The target was maleate isomerase from Pseudomonadota.

Target sequence: MTIHSLHDTTPLLVNREGLSFDIDNGIGTLANLGLLVLRTDQTIEDEFRFALPSSDVALYEARLYSDVEITPANLMKMSDEIPGTVGLLPDVAFDVIGFACTSGSLVIGEDRIAERVHEVLPSVKVTNPVTAVRAAMEALGARRMALLTPYMPEINHSLRASLMARGMDIPVMGSFHEPDDNRVARITPVSIERAILELGSSDECDAVFVSCTSMRVARIVEQVEAKLGKPVTSSNHALAWHMLRLAGYSQPMPGLGQLFTLPGG

Starting nanobody, numbered sequentially along the chain: QVQLVQSGGGLVQAGGSLRLSCAASVRDLIIFAMGWYRQAPGKQRELVADILLEGITAYADSGKGRFTISRDNAKNTVYLQMNRLKPEDTAVYYCHAIWNISHQKSAWGQGTQVTVSS

Backbone model:
Amino acid sequence: MTIHSLHDTTPLLVNREGLSFDIDNGIGTLANLGLLVLRTDQTIEDEFRFALPSSDVALYEARLYSDVEITPANLMKMSDEIPGTVGLLPDVAFDVIGFACTSGSLVIGEDRIAERVHEVLPSVKVTNPVTAVRAAMEALGARRMALLTPYMPEINHSLRASLMARGMDIPVMGSFHEPDDNRVARITPVSIERAILELGSSDECDAVFVSCTSMRVARIVEQVEAKLGKPVTSSNHALAWHMLRLAGYSQPMPGLGQLFTLPGG
Amino acid sequence: QVQLVQSGGGLVQAGGSLRLSCAASVRDLIIFAMGWYRQAPGKQRELVADILLEGITAYADSGKGRFTISRDNAKNTVYLQMNRLKPEDTAVYYCHAIWNISHQKSAWGQGTQVTVSS
């Protein structure tokens, strides 16, 4: 390369340094939400894009390591990674941190997750899908849930037992029995609606909970509730609602079903 | 991969007792849930008992009050104590362990025959 080729670039003809500007409060004027997401989750961002009202409620995300092959190190790494992952979020005044992993919340424990977040953000409010669905059921006045999952039967039995131990009564259960994570994310909303209607029609339940952050539920909640006549929520839908309510955003939101018309705890 | 190795089982008279044991191949793995299922000839595999990491148990009605599940988390081993056995308890008993719900990571043991004679 010769020096001559560098001189053939376009000359700078106009340069106006020090342009005047004004400052406002930016995005997130009503709330700043932080979401800790599994690196393998391919659904939650789209669910939250639908469930959150505008850039006045800002969403910032960081991904947690998640491995398909699970060792004790990988599960406990998720807990040990929480403070570091929170530290990757931008330097804004966070109102709420959501830990977006149902199974991680059951293994690590709801209180322990909050403790790990508070190592970095001592005063921030913390939630997760387990805490959120319990708050959602209280707000809805629902006492007996139908549980819909994509999981194999033995997974469902243990999940149900764990949720019941945490104060959720689950007399009705059903599942797609799809073991592949990628196929779970591709289960159609029509199929999910059909399953919700089938399970929710039982006289033994007064609400339906779809437990899996990979399932696309938020966009169909209102139409399914209209057909079913009972409240419907999911891991993502309840989490988004609870984060909004904990942040002080309690304005009823149309198009998101009964839960999003209610104030939270 | 996690392998579950079962021991115990066999032939017992009605009213007798057996203890089943199942150990996971890796001792450092945190297992969310361990449990026992059974399958009698011509029937579906059914839950017998389940025990979560924190010690919460769930029992099927058929064994409630007669069966006790326990686990040793340090050894990743689950036990089923079966008392007052009935001929209806005759089945192949399978242990099951779950270490990731979201990615559906689990394993089955090889199965152990329990035969209760009248």

All structures and binding outcomes here were computed predictions, and none came from an assay.

## Design 1

The binder was altered by mutating leucine 29 to isoleucine and aspartate 50 to tyrosine. Leu29 had rested on target Ile70 and Thr71, and Asp50 had hydrogen-bonded to target Ser158. The predicted grip loosened relative to the starting nanobody, which remained the reference. No reliable binding position emerged, though bulky tyrosine may have disrupted the hydrogen bond.

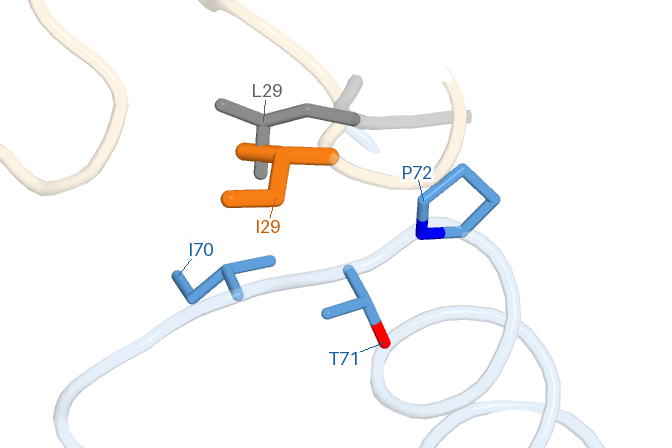
Leucine 29 to isoleucine near target Ile70, Thr71 and Pro72, with the old side chain gray, the new one orange and target residues blue. These views use one predicted model apiece and draw its polar contacts as dashes; the discussion ignores those that don't recur across predictions.

## Design 2

Binder phenylalanine 32 went to leucine and isoleucine 101 to arginine. Phe32 had lain against target Leu106, Val107, Ser158 and Ser162, and Ile101 against Ser103, Tyr151 and Ile155. The prediction was reduced binding. Placement was uncertain, but both a smaller side chain and a new charge could have suited these largely nonpolar patches poorly.

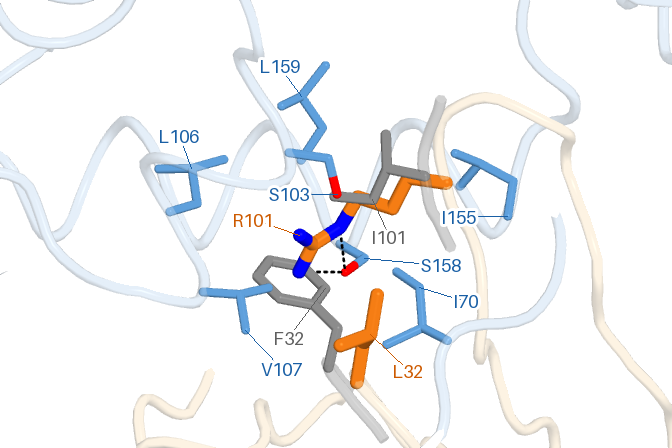
Isoleucine 101 to arginine and phenylalanine 32 to leucine, near target Val107, Ile155 and Ser158.

## Design 3

This design changed isoleucine 30 to arginine and alanine 33 to valine. Ile30 had touched target Pro72 and Leu75, while Ala33 grazed Ser158. Against the reference, it was predicted to be a much poorer binder. Without a dependable complex, the cause stayed unclear.

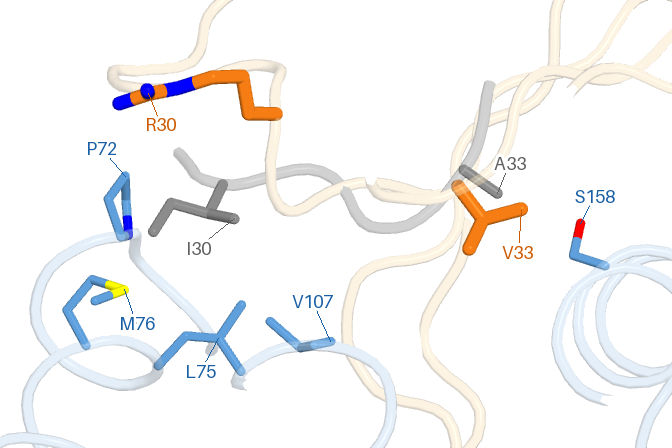
Isoleucine 30 to arginine and alanine 33 to valine, laid onto the earlier pose near target Pro72, Leu75 and Ser158.

## Design 4

The binder took aspartate 28 to glutamate, leucine 29 to proline and histidine 103 to proline. On the target, Asp28 had met Pro72, Leu29 had met Ile70 and Thr71, and His103 had touched Thr40 and hydrogen-bonded to Ser66 and Asp181. The combination was computed to be strongly affinity-reducing. It found no clear position, perhaps because the prolines constrained two binding loops and removed histidine's hydrogen bonds.

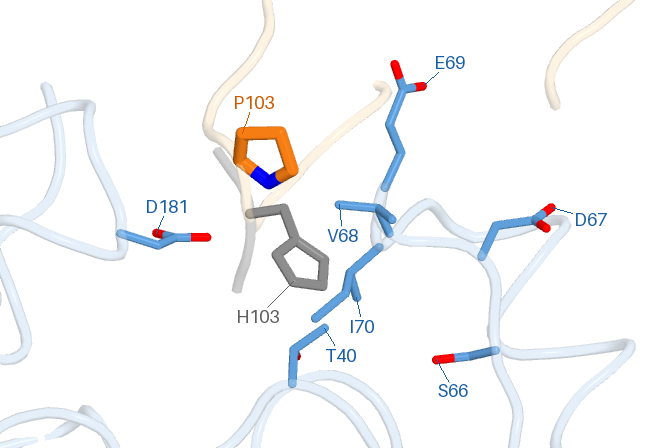
Histidine 103 to proline near target Thr40, Ser66 and Asp181.

## Design 5

Binder aspartate 28, beside target Pro72, became arginine, and histidine 103, bonded to target Ser66 and Asp181, became aspartate. The variant lost much of its predicted affinity. Its placement was unresolved, though the new aspartate might have been repelled by target Asp67 and Asp181.

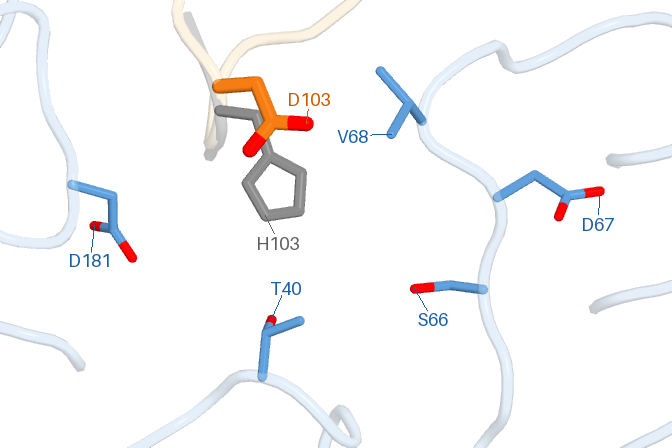
Histidine 103 to aspartate near target Ser66, Asp67 and Asp181.

## Design 6

The mutations were phenylalanine 32 to leucine, tryptophan 99 to tyrosine and isoleucine 101 to phenylalanine. Phe32 had covered the target patch around Val107, Trp99 had brushed Ile70, and Ile101 had met Ser103, Tyr151 and Ile155. Affinity was expected to decrease. Leu32 kept only target Val107, Tyr99 met Glu69, and Phe101 lay on Ile155 and Ser158. Leucine probably filled its patch less completely.

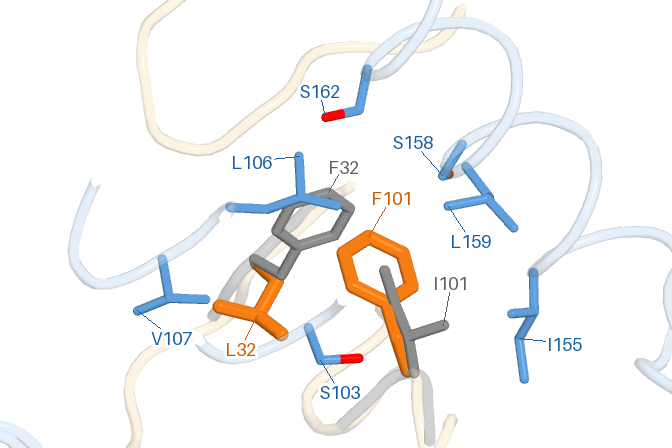
Isoleucine 101 to phenylalanine and phenylalanine 32 to leucine, near target Val107, Ile155 and Ser158.

## Design 7

The binder was altered by isoleucine 30 to aspartate, phenylalanine 32 to tryptophan and histidine 103 to arginine. Their target partners had included Pro72 and Leu75, the Val107 patch, and Ser66 and Asp181, respectively. The modelled grip tightened, and this became the reference. Asp30 kept target Leu75, Trp32 covered Val107, Ser158 and Ser162, and Arg103 formed a salt bridge with Asp67. A broad ring and a complementary charge may both have helped, but neither was tested alone.

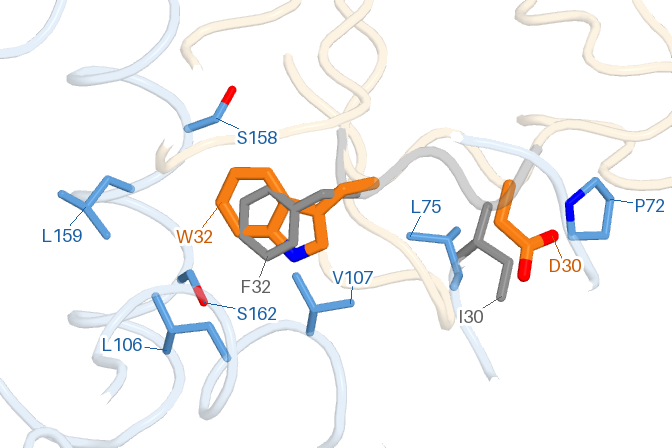
Phenylalanine 32 to tryptophan and isoleucine 30 to aspartate, near target Leu75, Val107 and Ser158.

## Design 8

Binder tryptophan 99 went to isoleucine and glutamine 104 to leucine. Trp99 had skimmed target Ile70, while Gln104 had lain on Tyr151, Ile155 and Pro179 and hydrogen-bonded to the backbone of Met152 and Glu178. The prediction was greatly reduced binding. The binder shifted, Ile99 had no lasting partner, and Leu104 touched target Ser103, Tyr151 and Ile155. Leucine's side chain cannot hydrogen-bond, which likely cost an anchor.

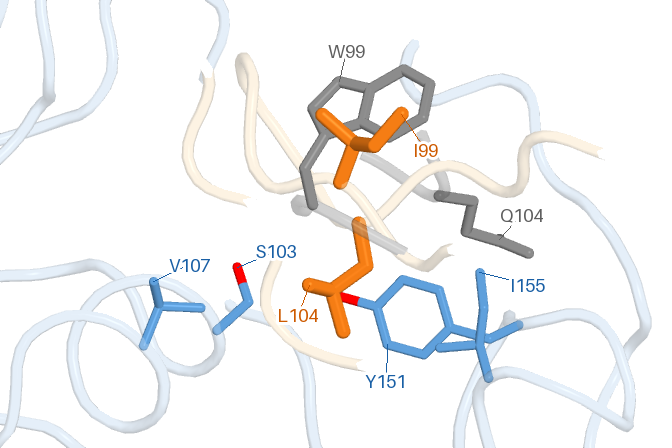
Glutamine 104 to leucine and tryptophan 99 to isoleucine near target Ser103, Tyr151 and Ile155, with the old binder laid onto the new pose.

## Design 9

This design changed leucine 29 to isoleucine, aspartate 50 to glutamate and isoleucine 98 to alanine. These residues had engaged target Ile70 and Thr71, Ser158, and Ile155, respectively. It was predicted to be a far poorer binder than the reference. No trustworthy complex resulted. Glutamate may have overreached the serine, and alanine may have left a gap.

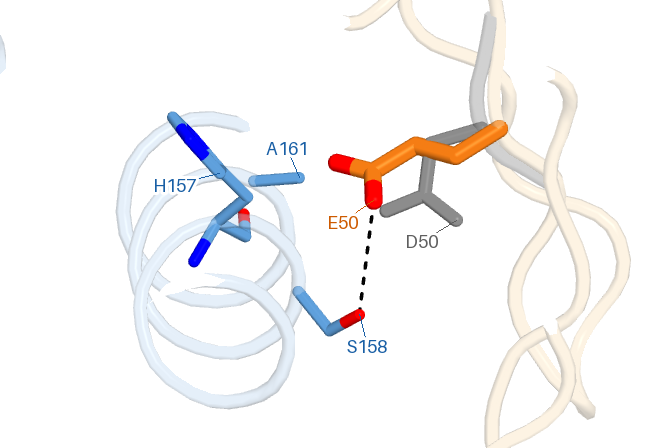
Aspartate 50 to glutamate near target His157, Ser158 and Ala161.

## Design 10

The binder took leucine 29 to methionine and alanine 58 to glutamine. Leu29 had sat on target Ile70 and Thr71, and Ala58 had only just reached Ala161. The pair was computed to be affinity-enhancing and became the reference. Met29 met target Pro72, while Gln58 lay on Ala161 and hydrogen-bonded to the His157 backbone. Binder Arg103 switched from target Asp67 to Asp181. Glutamine's longer, polar reach plausibly contributed.

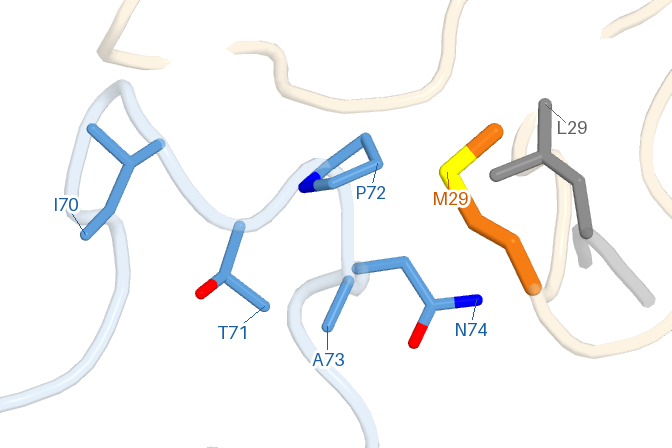
Leucine 29 to methionine near target Ile70, Thr71 and Pro72.

## Design 11

Binder leucine 52, against target Ser158 and Ser162, became phenylalanine, and asparagine 100, fleetingly near target Asp67, became aspartate. The variant lost predicted affinity. Phe52 added target Ala161, but Asp100 had no stable contact. Binder Leu47 left target His157, and the salt bridge from Arg103 to target Asp181 broke. Those losses may have outweighed the added packing.

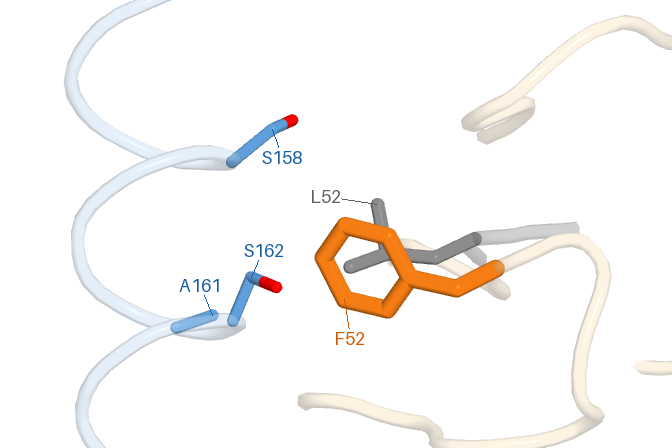
Leucine 52 to phenylalanine near target Ser158, Ala161 and Ser162.

## Design 12

The mutations were leucine 52 to tyrosine, glutamate 54 to glutamine and serine 102 to asparagine. Leu52 had touched target Ser158 and Ser162, Glu54 had paired with Arg166, and Ser102 had grazed Leu38, Ser103, Tyr151 and Asp181. Affinity was expected to fall sharply. The binder could not be placed with confidence, and removing the charge that paired with target Arg166 was one possible cause.

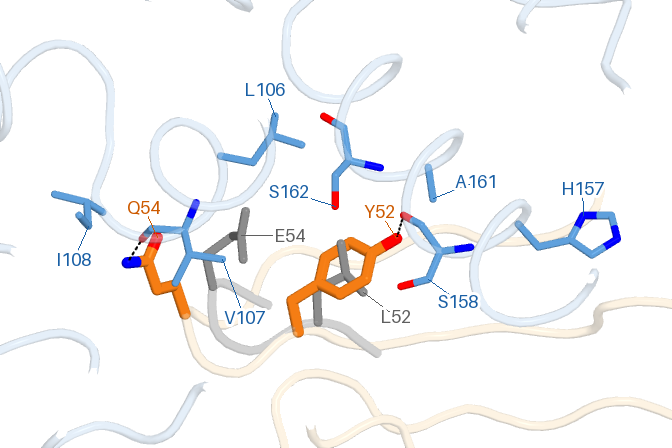
Leucine 52 to tyrosine and glutamate 54 to glutamine, near target Ser158, Ala161 and Ser162.

## Design 13

The binder was altered by glutamine 58 to alanine, arginine 103 to histidine and glutamine 104 to asparagine. Gln58 had bonded to the target backbone at His157, Gln104 at Met152 and Glu178, and Arg103 had paired with Glu69 and Asp181. The predicted grip loosened greatly. No firm arrangement emerged, possibly because the shorter side chains fell short of their partners.

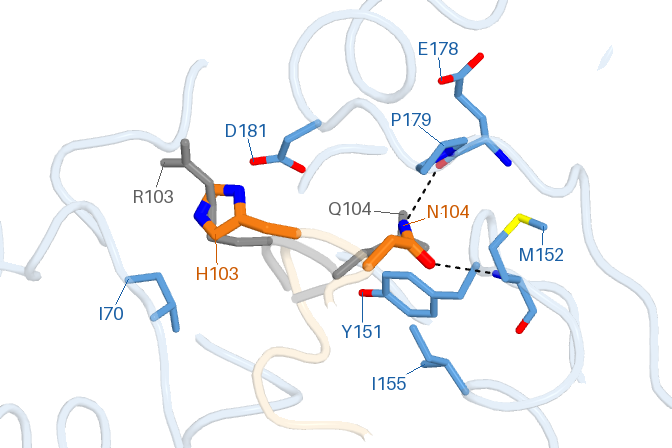
Glutamine 104 to asparagine and arginine 103 to histidine, near target Met152, Glu178 and Asp181.

## Design 14

Binder leucine 53 went to isoleucine and serine 106 to leucine. Neither had held a consistent target contact. The prediction was enhanced binding, making this the reference. Ile53 grazed target Leu75, and Leu106 settled on Met152 and Ile155, likely adding useful hydrophobic burial. Elsewhere, binder Ser102 gained a hydrogen bond to target Ser103, while binder Ile101 left target Ile155.

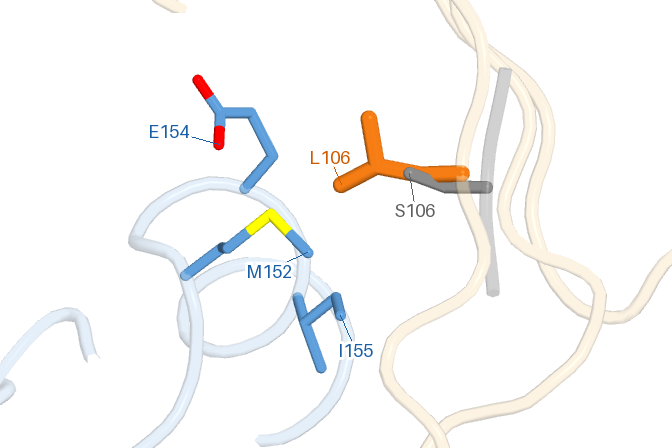
Serine 106 to leucine near target Met152, Glu154 and Ile155.

## Design 15

This design changed tryptophan 99 to phenylalanine, isoleucine 101 to alanine and leucine 106 to phenylalanine. They had rested on target Ile70, on Ser103 and Tyr151, and on Met152 and Ile155, respectively. Against the reference, it was predicted to be a much poorer binder. Phe99 kept target Ile70, but Ala101 only brushed its neighbors and Phe106 lost Met152. A looser fit around target Tyr151 and Met152 probably outweighed contacts gained elsewhere.

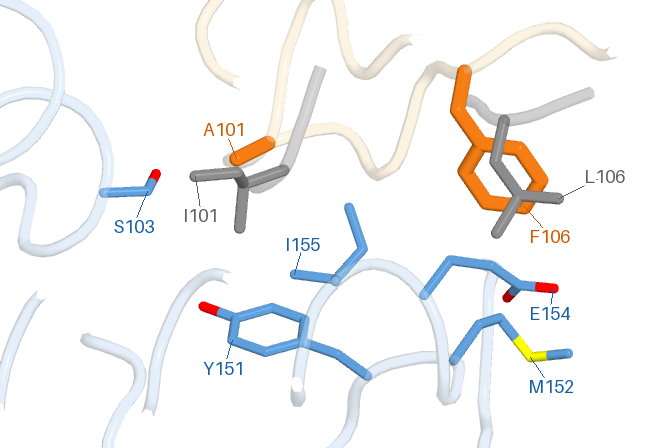
Isoleucine 101 to alanine and leucine 106 to phenylalanine, near target Tyr151, Met152 and Ile155.

## Design 16

The binder took leucine 52 to arginine and isoleucine 98 to asparagine. Leu52 had lain on target Ser158 and Ser162, and Ile98 on Ile155. The pair was computed to be strongly affinity-reducing. Its position was uncertain, but arginine may have been repelled by target Arg166, and asparagine offered little hydrophobic surface.

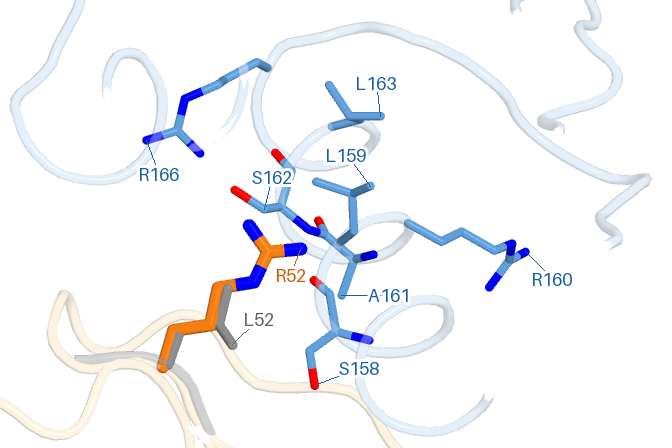
Leucine 52 to arginine, laid onto the earlier pose near target Ser158, Ser162 and Arg166.

## Design 17

Binder methionine 29 became leucine, aspartate 30 became isoleucine and leucine 52 became isoleucine. They had touched target Ile70, Leu75, and Ser158 and Ser162, respectively. The variant lost predicted affinity. Leu29 met target Thr71, Ile52 added Ala161, and Ile30 spread over Ile70, Thr71, Pro72 and Leu75, with a backbone hydrogen bond to Ile70. Although binder Ser102 lost its bond to target Ser103, the contacts did not readily explain the decline.

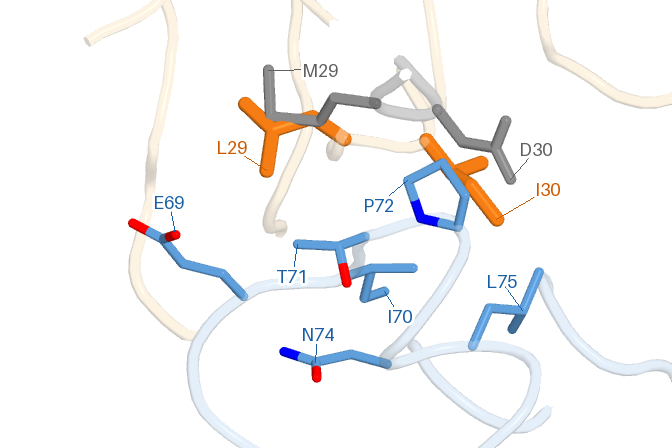
Aspartate 30 to isoleucine and methionine 29 to leucine, near target Ile70, Thr71 and Leu75.

## What the predictions favored

Design 14, carrying forward the mutations of designs 7 and 10, was best overall. It was predicted to bind far better than the start, with moderate confidence in its interface.

Final sequence: QVQLVQSGGGLVQAGGSLRLSCAASVRDMDIWAMGWYRQAPGKQRELVADILIEGITQYADSGKGRFTISRDNAKNTVYLQMNRLKPEDTAVYYCHAIWNISRQKLAWGQGTQVTVSS

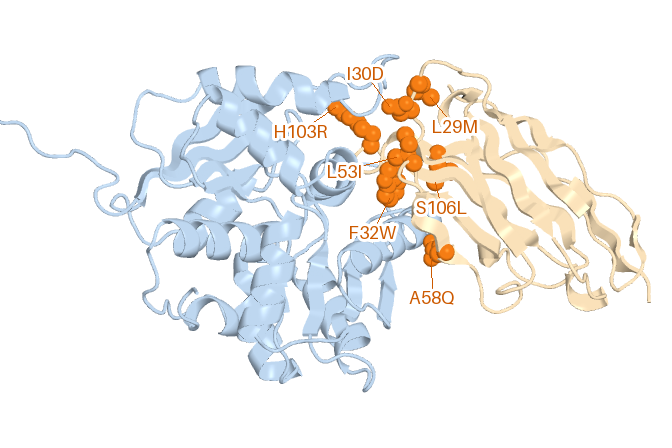
The final complex, with the target pale blue, the binder pale orange and side chains that differ from the start as orange spheres.

Because mutations always came in groups, preferences at single positions remained inferences. The predictions favored a large aromatic at binder position 32, over target Val107, Ser158 and Leu159, and aliphatic side chains at 98, 101 and 106, around target Tyr151, Met152 and Ile155. Binder Met29 and Asp30 accompanied predicted gains beside target Ile70 and Leu75, and every design replacing binder Leu52 was computed to fare worse.

The favored polar anchors were binder Asp50 to target Ser158, Glu54 to target Arg166, and glutamines at 58 and 104, long enough to reach the target backbone. Arginine appeared to suit binder position 103, although its acidic partners varied and it finally lay on target Val68, near the like-charged Arg39.

The predictions argued against shrinking or adding polarity to the hydrophobic core, shortening or removing the polar anchors, and putting prolines at binder positions 29 and 103. Extra contacts did not always raise the predicted affinity.